Changes to an antibody Fv against a DjlA N-terminal domain protein

The target is a co-chaperone DjlA N-terminal domain-containing protein from a Verrucomicrobiota bacterium. Its binding site spans helices and loops, mixing many acidic side chains with hydrophobic patches.

Target sequence: MNVTGFTAEQKQALLDLLIIGMYADHNLASAEDARVEQLLDTFQFASEYERDKFSDAAFTRASRQSGSPEAIRAYVGQVASHFPTREVRQRAYDILDGLLTSDGRVTSEESKLLSATKEIFQL

Starting antibody Fv: VH: QVQLQQSGAELAKPGASVNLSCKASGYIPNSASIHWVKQRPGQGLEWIGYIRDVIDLKSYNQQFKDKATLTADKSSSTAYMQLSRLTYEDSSVYYCARRRLAVKHLSPQSDVWGTGTTVTVSS VL: DVLMTQIPLSLPVSLGDQASISCRSSQNLQHSFGTNLFEWYLQKPGQSPKLLIYKASNRASGVPDRFSGSGSGTDFTLKISRVEAEDLGVYYCFQLLGNTETFGSGTKLEIK

Structure prediction before any mutation:
């Protein structure tokens, strides 16, 4: 999992999509926290305050997207604007796919989010 | 520095309900979860469930699905657990604990536990 | 549900001894990205539980280096290289991979 060269906005978008995928399942065990922690480990935060601020904002944004397929797709479209090249969109998708499917199960809702992201990212 | 203040001892009759509280002395991040744990006198720990209120996420141990109800009030930084249809087997100490997201390049993970609330069910 | 089996249930020691506690899970606790979703807790007499080891082998904040966790998948071990009086209490293993998180039954570390 390589986020070298990602901007703060791209890191935020990645984290938001991961958490939204977790919401879509409505079955969030502590294993989902491990997925989030795996991604956060790559972000090189300067302090616990910056980690908390970044993470709290992501959960807040994700809470606004739950329960509406249209809102989720609109947000994926908005996120796409932060990934201007196919190479960067492919990297972002591969990270998201790896984290969402990491427990060896792909739920219907995870599959839908990944398919929508792949379509909107034109991959 | 966050501390979790738990409500005082409860004495209840079989069939009644009690509402236990877990109040943070400071800010609880939106990314954090509150867990609840039961311990009968002289017995081991049993996980009851957790809540991450910002995303309205609750998860319960199957043994407690019909026994415990988890809620939270963000304005007061307080988590609650209601125990219903009390029996003598519900006589226990009940702990709350806060878990935060861990990141390897910062401080090692830690947890914060309340001091526990004793519930005694007697006729 | 994931069953967590601790051995032994009681471990009498002398101060300064090495101690070893085992925990076996009925399911593989290693996530496909390599992380073991497994923890060790200590509850000292009259106190709340406290996290010792997370992700099988990482010491939590403030935990002395005489504590070490090892293992992967289904078999995990906690070792204490030189037992001190402050280490006495009940040790619990804990799994966080399944839909329901579960503790082991506990191992009481006590003086012979």
């Amino acid at each position: 999992m390589n986020v070298t060269g990602f901007t703060a906005e791209q890191k935020q978008a990645l984290l938001d999509l991961l958490i939204i995928g977790m919401y879509a399942d409505h079955n969030l065990a502590s294993a989902e926290d491990a997925r989030v922690e795996q991604l956060l480990d790559t972000f090189q935060f300067a302090s616990e305050y910056e980690r908390d601020k970044f993470s709290d904002a992501a959960f807040t944004r994700a809470s606004r997207q739950s329960g509406s397929p249209e809102a989720i797709r609109a947000y994926v479209g908005q996120v796409a604007s932060h990934f201007p090249t196919r190479e960067v969109r492919q990297r972002a998708y591969d990270i998201l796919d790896g984290l969402l499917t990491s427990d060896g199960r792909v739920t219907s809702e995870e599959s839908k989010l990944l398919s929508a992201t792949k379509e909107i990212f034109q991959l | 520095q966050v501390q979790l203040q738990q409500s005082g001892a409860e004495l209840a009759k079989p069939g009644a309900s009690v509402n236990l509280s877990c109040k943070a002395s400071g800010y609880i991040p939106n990314s954090a979860s509150i867990h609840w744990v039961k311990q009968r006198p002289g017995q081991g720990l049993e996980w009851i469930g957790y809540i991450r209120d910002v995303i309205d996420l609750k998860s319960y141990n199957q043994q407690f699905k019909d026994k415990a109800t988890l809620t939270a009030d963000k304005s007061s930084s307080t988590a609650y657990m209601q125990l219903s249809r009390l029996t003598y087997e519900d006589s226990s100490v009940y702990y709350c604990a806060r878990r935060r997201l861990a990141v390897k390049h910062l401080s090692p993970q830690s947890d914060v536990w309340g001091t526990g609330t004793t519930v005694t069910v007697s006729s | 549900d994931v069953l967590m089996t601790q051995i032994p249930l009681s471990l009498p020691v002398s101060l300064g001894d090495q101690a070893s506690i085992s925990c076996r899970s009925s399911q593989n606790l290693q996530h496909s990205f390599g992380t073991n979703l497994f923890e060790w807790y200590l509850q000292k007499p009259g106190q709340s539980p406290k996290l010792l080891i997370y992700k099988a082998s990482n010491r939590a904040s403030g935990v002395p280096d005489r504590f070490s966790g090892s293992g992967s998948g289904t078999d995990f071990t906690l070792k204490i290289s030189r037992v001190e009086a402050e280490d006495l209490g009940v040790y619990y293993c804990f799994q966080l991979l399944g839909n329901t998180e579960t503790f082991g039954s506990g191992t009481k570390l006590e003086i012979k």

Residues are numbered sequentially along each chain, not by an antibody scheme. Every structure and binding outcome here comes from computation rather than experiment. Each mutant is made from, and compared with, the best design so far, called the parent sequence.

1. Does changing heavy-chain Leu101 to Ile, heavy-chain Ser107 to Gln and light-chain Phe33 to Leu weaken binding? Result: Yes, predicted binding is far weaker. In the parent, Leu101 lies against target Asp33, Val36, Glu37 and Leu40, Ser107 hydrogen-bonds to target Glu48, and Phe33 meets target Arg35, Gln38 and Ser102. The mutant cannot be placed reliably, so the cause is unclear.

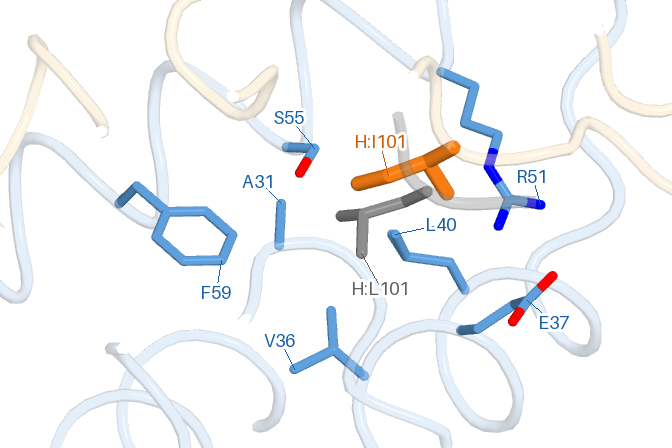
Heavy-chain Leu101 to Ile near target Val36, Glu37 and Leu40, with the old side chain gray, the new one orange and target residues blue. Here and below, any dashes link polar atoms that lie close in one sampled model; some don't hold up in repeat predictions, and the text doesn't count them.

2. How does changing heavy-chain Asn30 to Leu, heavy-chain Val54 to Ala and light-chain Gly98 to Asn affect affinity? Result: Predicted affinity falls sharply. Asn30 hydrogen-bonds to target Thr60 and, through its backbone, Asp56, while the other two residues only graze the target. Leucine cannot make the side-chain bond, but without a dependable model of the mutant no single change can be blamed.

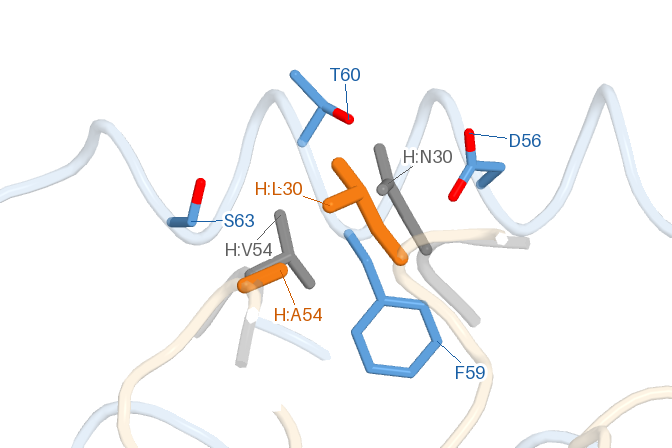
Heavy-chain Asn30 to Leu and Val54 to Ala near target Asp56, Phe59, Thr60 and Ser63.

3. Is the heavy-chain Pro29 to Leu mutant likely to gain or lose affinity? Result: Neither; predicted affinity roughly holds, and the parent stays. This CDR-H1 proline skims target Asp52 and Asp56. Leucine touches them more fully, but a hydrocarbon probably gains little against carboxylates.

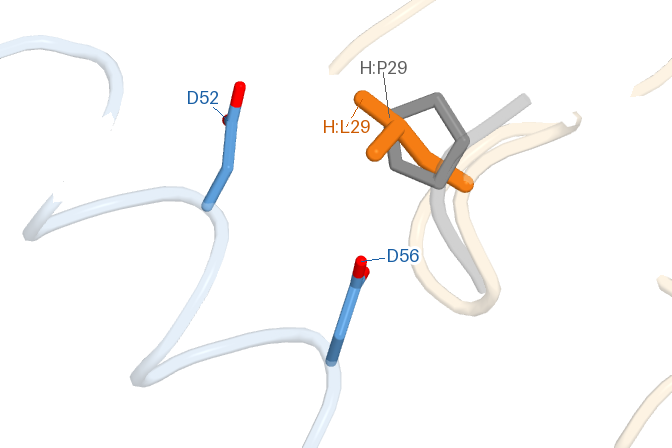
Heavy-chain Pro29 to Leu beside target Asp52 and Asp56.

4. Does changing heavy-chain Tyr50 to Phe, light-chain Leu96 to Ile and light-chain Gly98 to Phe leave binding intact? Result: Yes, predicted binding is about the same, and the changes are not kept. Phe50 still rests on target Leu28 and Ala29 but loses the hydroxyl's bond to the Leu28 backbone. Ile96 adds a backbone hydrogen bond with target Ala31, and Phe98 hardly reaches the target. Gains and losses may cancel.

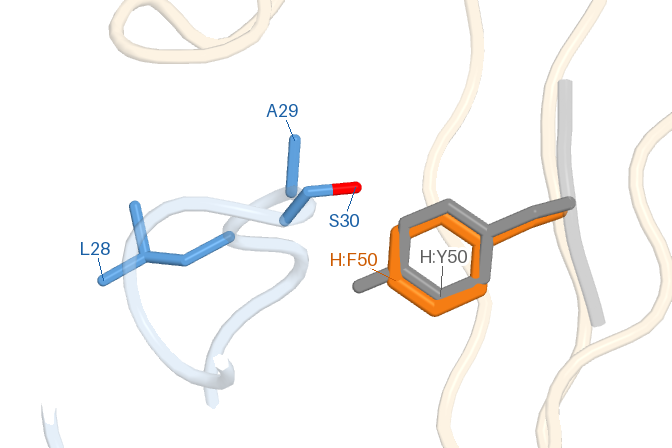
Heavy-chain Tyr50 to Phe beside target Leu28, Ala29 and Ser30.

5. Does changing heavy-chain Lys58 to Val, heavy-chain Leu106 to Tyr and light-chain His31 to Tyr weaken binding? Result: No, predicted binding is stronger, and this mutant becomes the parent sequence. The antibody shifts on the target. In CDR-L1, His31 contacts target Ser102 and Asp103, whereas Tyr31 spans target Ala31, Glu32, Ala34 and Asp103 and hydrogen-bonds to Arg35. Tyr106 gives up leucine's packing around target Phe45 and Glu48, and position 58 makes no lasting contact either way. The longer reach of Tyr31 may help, but its contribution is not isolated.

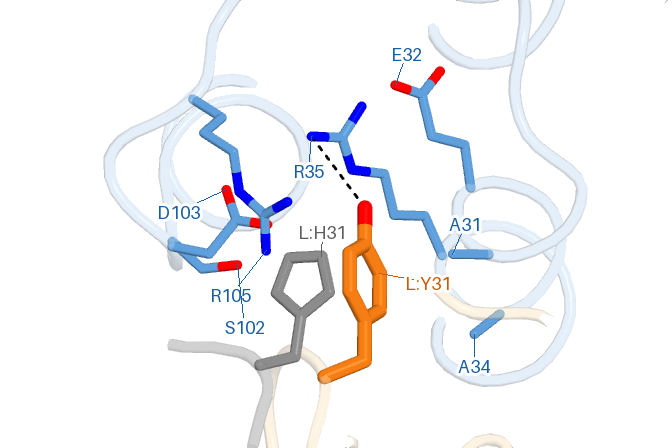
Light-chain His31 to Tyr among target Ala31, Glu32, Ala34, Arg35 and Asp103.

6. What does changing heavy-chain Val54 to Leu, heavy-chain Leu57 to Phe and light-chain Tyr31 to Leu do to affinity? Result: Computed affinity drops steeply. Leu31 meets target Ser102 and Asp103, losing tyrosine's helix contacts and its bond to target Arg35. In CDR-H2, position 54 trades target Ser63 for Phe59, and position 57 trades target His26 for Tyr23. Either the lost tyrosine or the bulkier loop could be responsible.

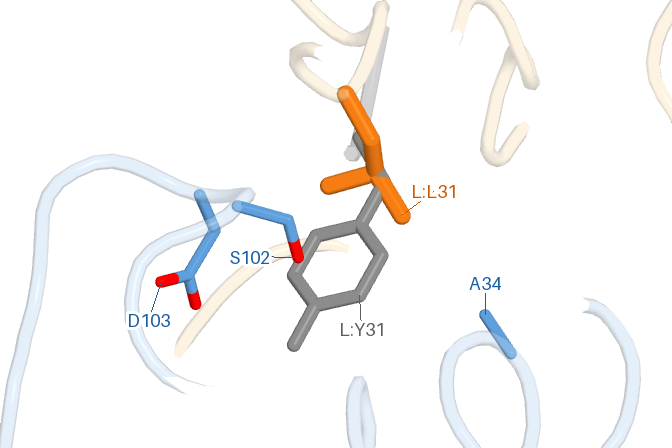
Light-chain Tyr31 to Leu near target Ala34, Ser102 and Asp103, with the parent laid onto the mutant's pose.

7. Is the light-chain Glu101 to Tyr mutant likely to gain or lose affinity? Result: It is predicted to lose a great deal. This CDR-L3 glutamate hydrogen-bonds to target Ser30, while tyrosine only leans against it. A carboxylate appears to suit that small polar residue much better than a bulky ring does.

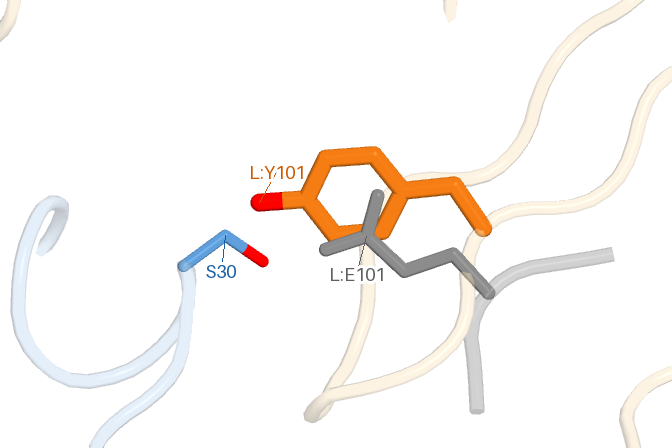
Light-chain Glu101 to Tyr beside target Ser30.

8. Does changing heavy-chain Ser31 to Phe leave binding intact? Result: No, it impairs predicted binding. Serine touches target Phe59 and bonds through its backbone to target Asp56. Phenylalanine covers target Asp52, Ser55, Asp56 and Phe59 but loses that bond. Shielding acidic groups with a nonpolar ring probably costs more than the packing returns.

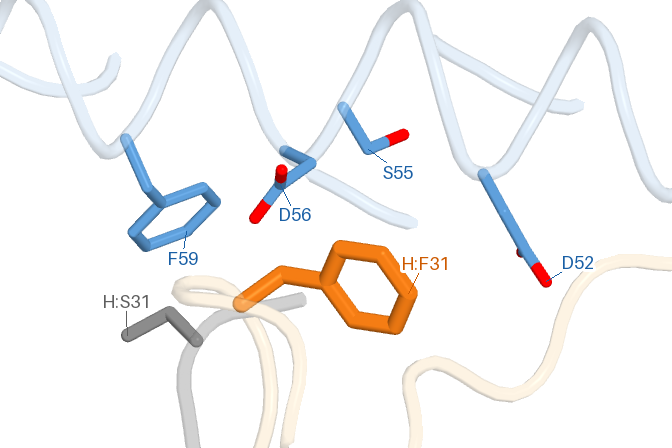
Heavy-chain Ser31 to Phe near target Asp52, Ser55, Asp56 and Phe59.

9. Does changing heavy-chain Lys104 to Ala make the antibody a weaker binder? Result: Yes, it is predicted to be weaker. This CDR-H3 lysine forms a salt bridge with target Asp41 and lies along target Glu48 and Arg51. Alanine holds none of these contacts, suggesting that charge, length or both matter here.

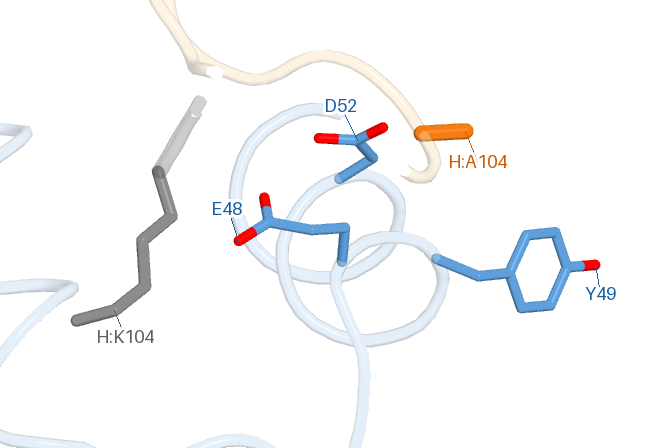
Heavy-chain Lys104 to Ala near target Glu48, Tyr49 and Asp52, with the parent laid onto the mutant's pose.

10. How does changing heavy-chain Val54 to Ser, heavy-chain Leu101 to Arg and light-chain Tyr31 to Val affect affinity? Result: Predicted affinity decreases greatly. In the parent, Val54 touches target Ser63, Leu101 touches target Phe59, and Tyr31 bonds to target Arg35. Arginine brings charge to a hydrophobic contact and valine lacks tyrosine's reach, but these remain possible causes only, since no reliable complex emerges.

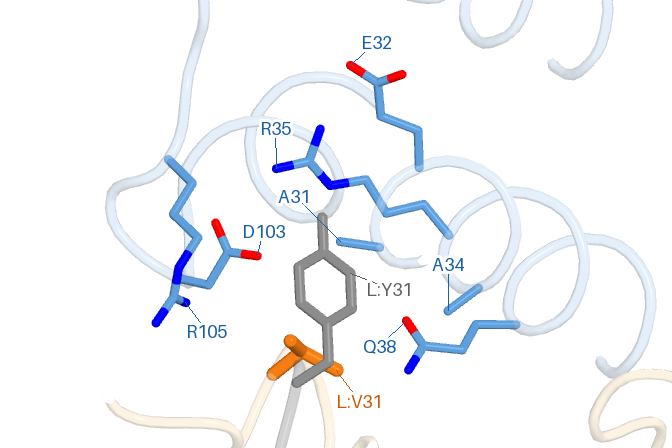
Light-chain Tyr31 to Val near target Ala31, Glu32, Arg35 and Asp103.

11. Is the heavy-chain Val103 to Pro mutant likely to gain or lose affinity? Result: It is expected to lose affinity. Valine only brushes target Glu37, Arg51 and Asp52, while proline sits against target Glu48 and Arg51. However, neighboring heavy-chain Ala102 and Lys104 lose contact with target Phe59 and Glu48, respectively, so proline's rigid backbone may reshape CDR-H3 unfavorably.

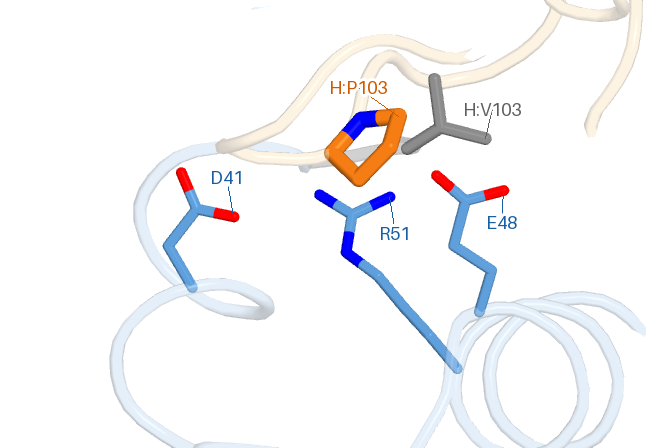
Heavy-chain Val103 to Pro near target Asp41, Glu48 and Arg51, with the parent laid onto the mutant's pose.

12. Does changing light-chain Ser32 to Val leave binding intact? Result: No, modelled binding weakens. This CDR-L1 serine hydrogen-bonds to target Ser102 and, through its backbone, Gln38. Valine touches target Ser102 and Asp103 without either bond, so this polar spot seems to prefer a hydroxyl.

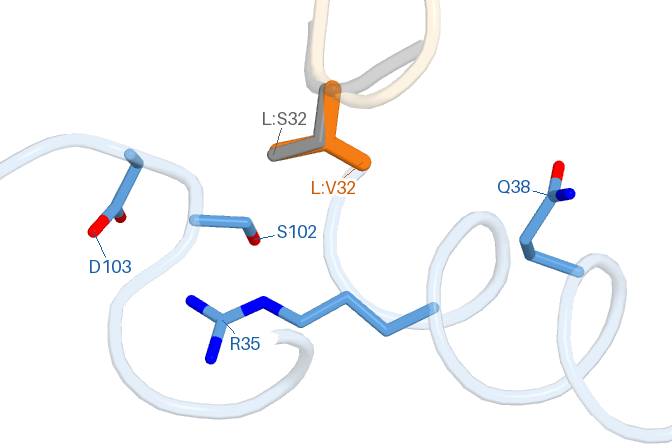
Light-chain Ser32 to Val near target Arg35, Gln38, Ser102 and Asp103.

13. Does changing heavy-chain Ser59 to Thr, Arg100 to Tyr and Ala102 to Gly weaken binding? Result: Yes, predicted binding is much weaker. In the parent, Arg100 pairs with target Asp52, Ala102 touches target Phe59 and bonds through its backbone to target Arg51, and Ser59 has no regular partner. The mutant's placement is uncertain, though losing a salt bridge and loosening CDR-H3 could both contribute.

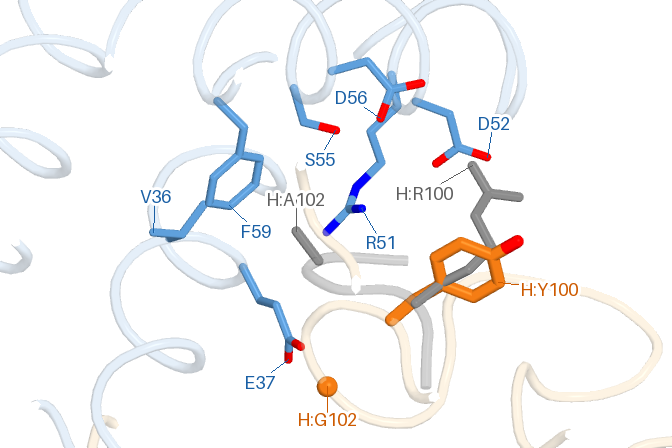
Heavy-chain Ala102 to Gly and Arg100 to Tyr near target Arg51, Asp52 and Phe59, with the mutant laid onto the parent's pose.

14. What effect does changing heavy-chain Asn30 to Gly have on affinity? Result: Computed affinity decreases. Asparagine's backbone hydrogen-bonds to target Asp56, whereas glycine only grazes target Asp56 and Phe59. Glycine could in principle make the same bond, so its flexibility may be unsettling CDR-H1.

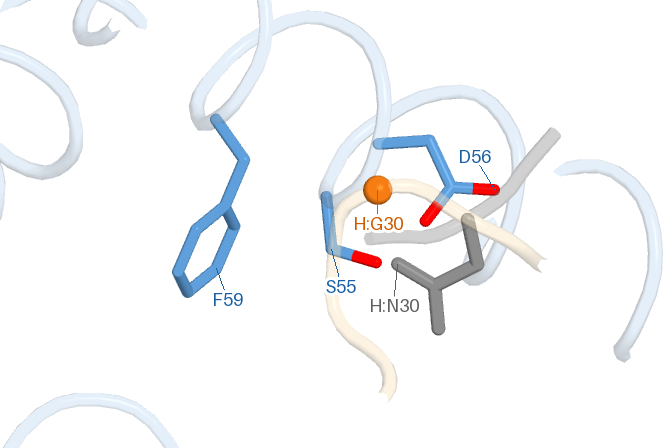
Heavy-chain Asn30 to Gly near target Ser55, Asp56 and Phe59.

15. Is a mutant with heavy-chain Pro29 to Leu, Asn30 to Thr and Ala102 to Val likely to gain or lose affinity? Result: A large loss is predicted. Leu29 makes no lasting contact, and Thr30 bonds to target Asp56 through its side chain instead of its backbone. Val102 keeps the bond to target Arg51 but leaves target Phe59. Leu29 alone is about neutral on the earlier parent, which points tentatively to the other two changes.

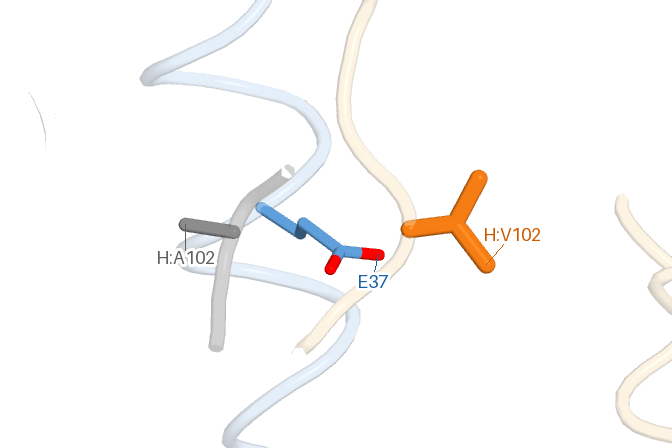
Heavy-chain Ala102 to Val near target Glu37, with the parent laid onto the mutant's pose.

16. Does changing heavy-chain Asn30 to His, Val58 to Thr and Lys104 to Asn leave binding intact? Result: No, predicted binding is impaired. His30 keeps the backbone bond to target Asp56 and touches target Thr60, while position 58 still has no stable contact. Asn104 loses the salt bridge to target Asp41, echoing mutant 9, although the other changes may share the cost.

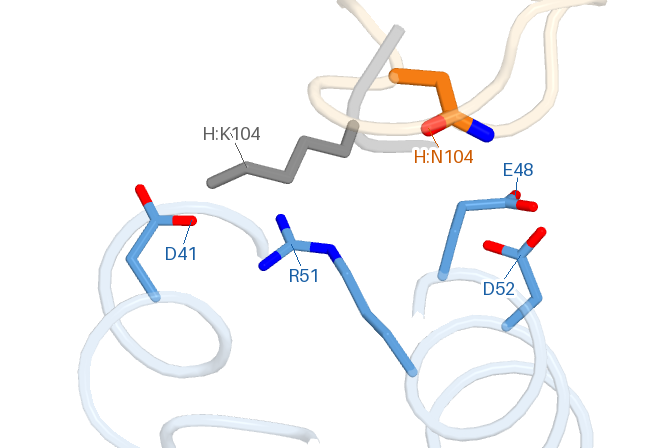
Heavy-chain Lys104 to Asn near target Asp41, Glu48, Arg51 and Asp52.

17. Does changing heavy-chain Ile55 to Phe make the antibody a weaker binder? Result: No, it is predicted to be stronger, and the change is kept. This CDR-H2 isoleucine touches target Tyr23 and Ser63. Phenylalanine retains both and also reaches target Leu28, Phe59 and Ala62, so its ring probably fills this largely hydrophobic patch better.

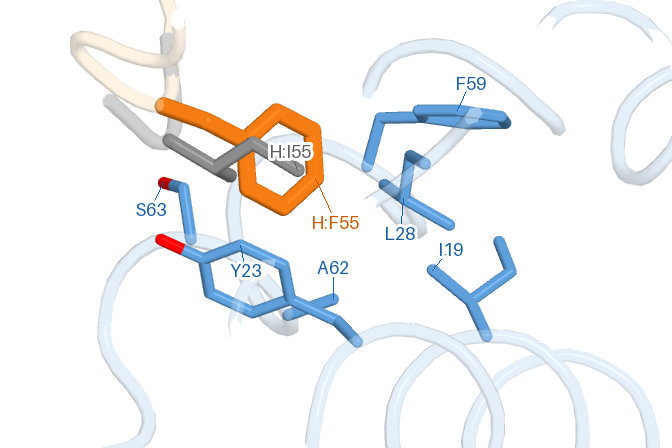
Heavy-chain Ile55 to Phe among target Tyr23, Leu28, Phe59, Ala62 and Ser63.

The best design overall is mutant 17, which carries heavy-chain Ile55 to Phe, Lys58 to Val and Leu106 to Tyr, plus light-chain His31 to Tyr. It is predicted to bind better than the starting antibody, and its interface is modelled with confidence.

Final sequence: VH: QVQLQQSGAELAKPGASVNLSCKASGYIPNSASIHWVKQRPGQGLEWIGYIRDVFDLVSYNQQFKDKATLTADKSSSTAYMQLSRLTYEDSSVYYCARRRLAVKHYSPQSDVWGTGTTVTVSS VL: DVLMTQIPLSLPVSLGDQASISCRSSQNLQYSFGTNLFEWYLQKPGQSPKLLIYKASNRASGVPDRFSGSGSGTDFTLKISRVEAEDLGVYYCFQLLGNTETFGSGTKLEIK

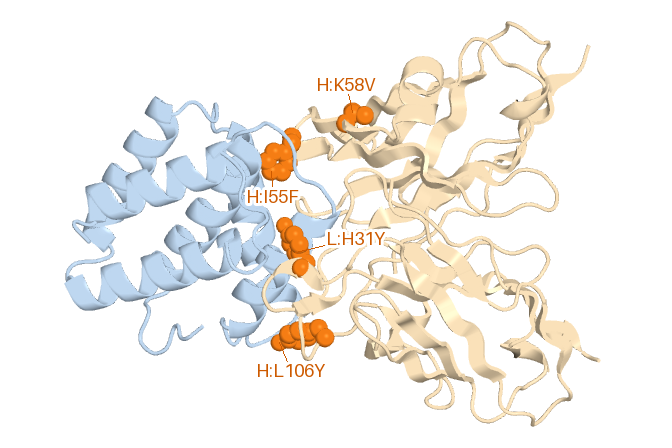
The whole final complex, with the target pale blue, the antibody pale orange and side chains that differ from the start as orange spheres.

What does this target want from a binder? The predictions favor an aromatic ring at heavy-chain 55, against target Tyr23, Leu28 and Phe59; this is the only gain traced to a single change. They also favor keeping light-chain Tyr31, bonded to target Arg35, and heavy-chain Leu101, Ala102 and Arg100, the last paired with target Glu48 and Asp52. The evidence for those residues comes only from combined changes.

Elsewhere, the predictions favor polar side chains: glutamate at light-chain 101 for target Ser30, serine at light-chain 32 near target Arg35 and Gln38, lysine at heavy-chain 104 near target Asp41, and asparagine and serine at heavy-chain 30 and 31 for target Asp56. They disfavor swapping these for the nonpolar or aromatic residues tried, or placing proline at heavy-chain 103. Extra bulk appears to pay on the hydrophobic patch, but not where it displaces the hydrogen bonds of these polar residues.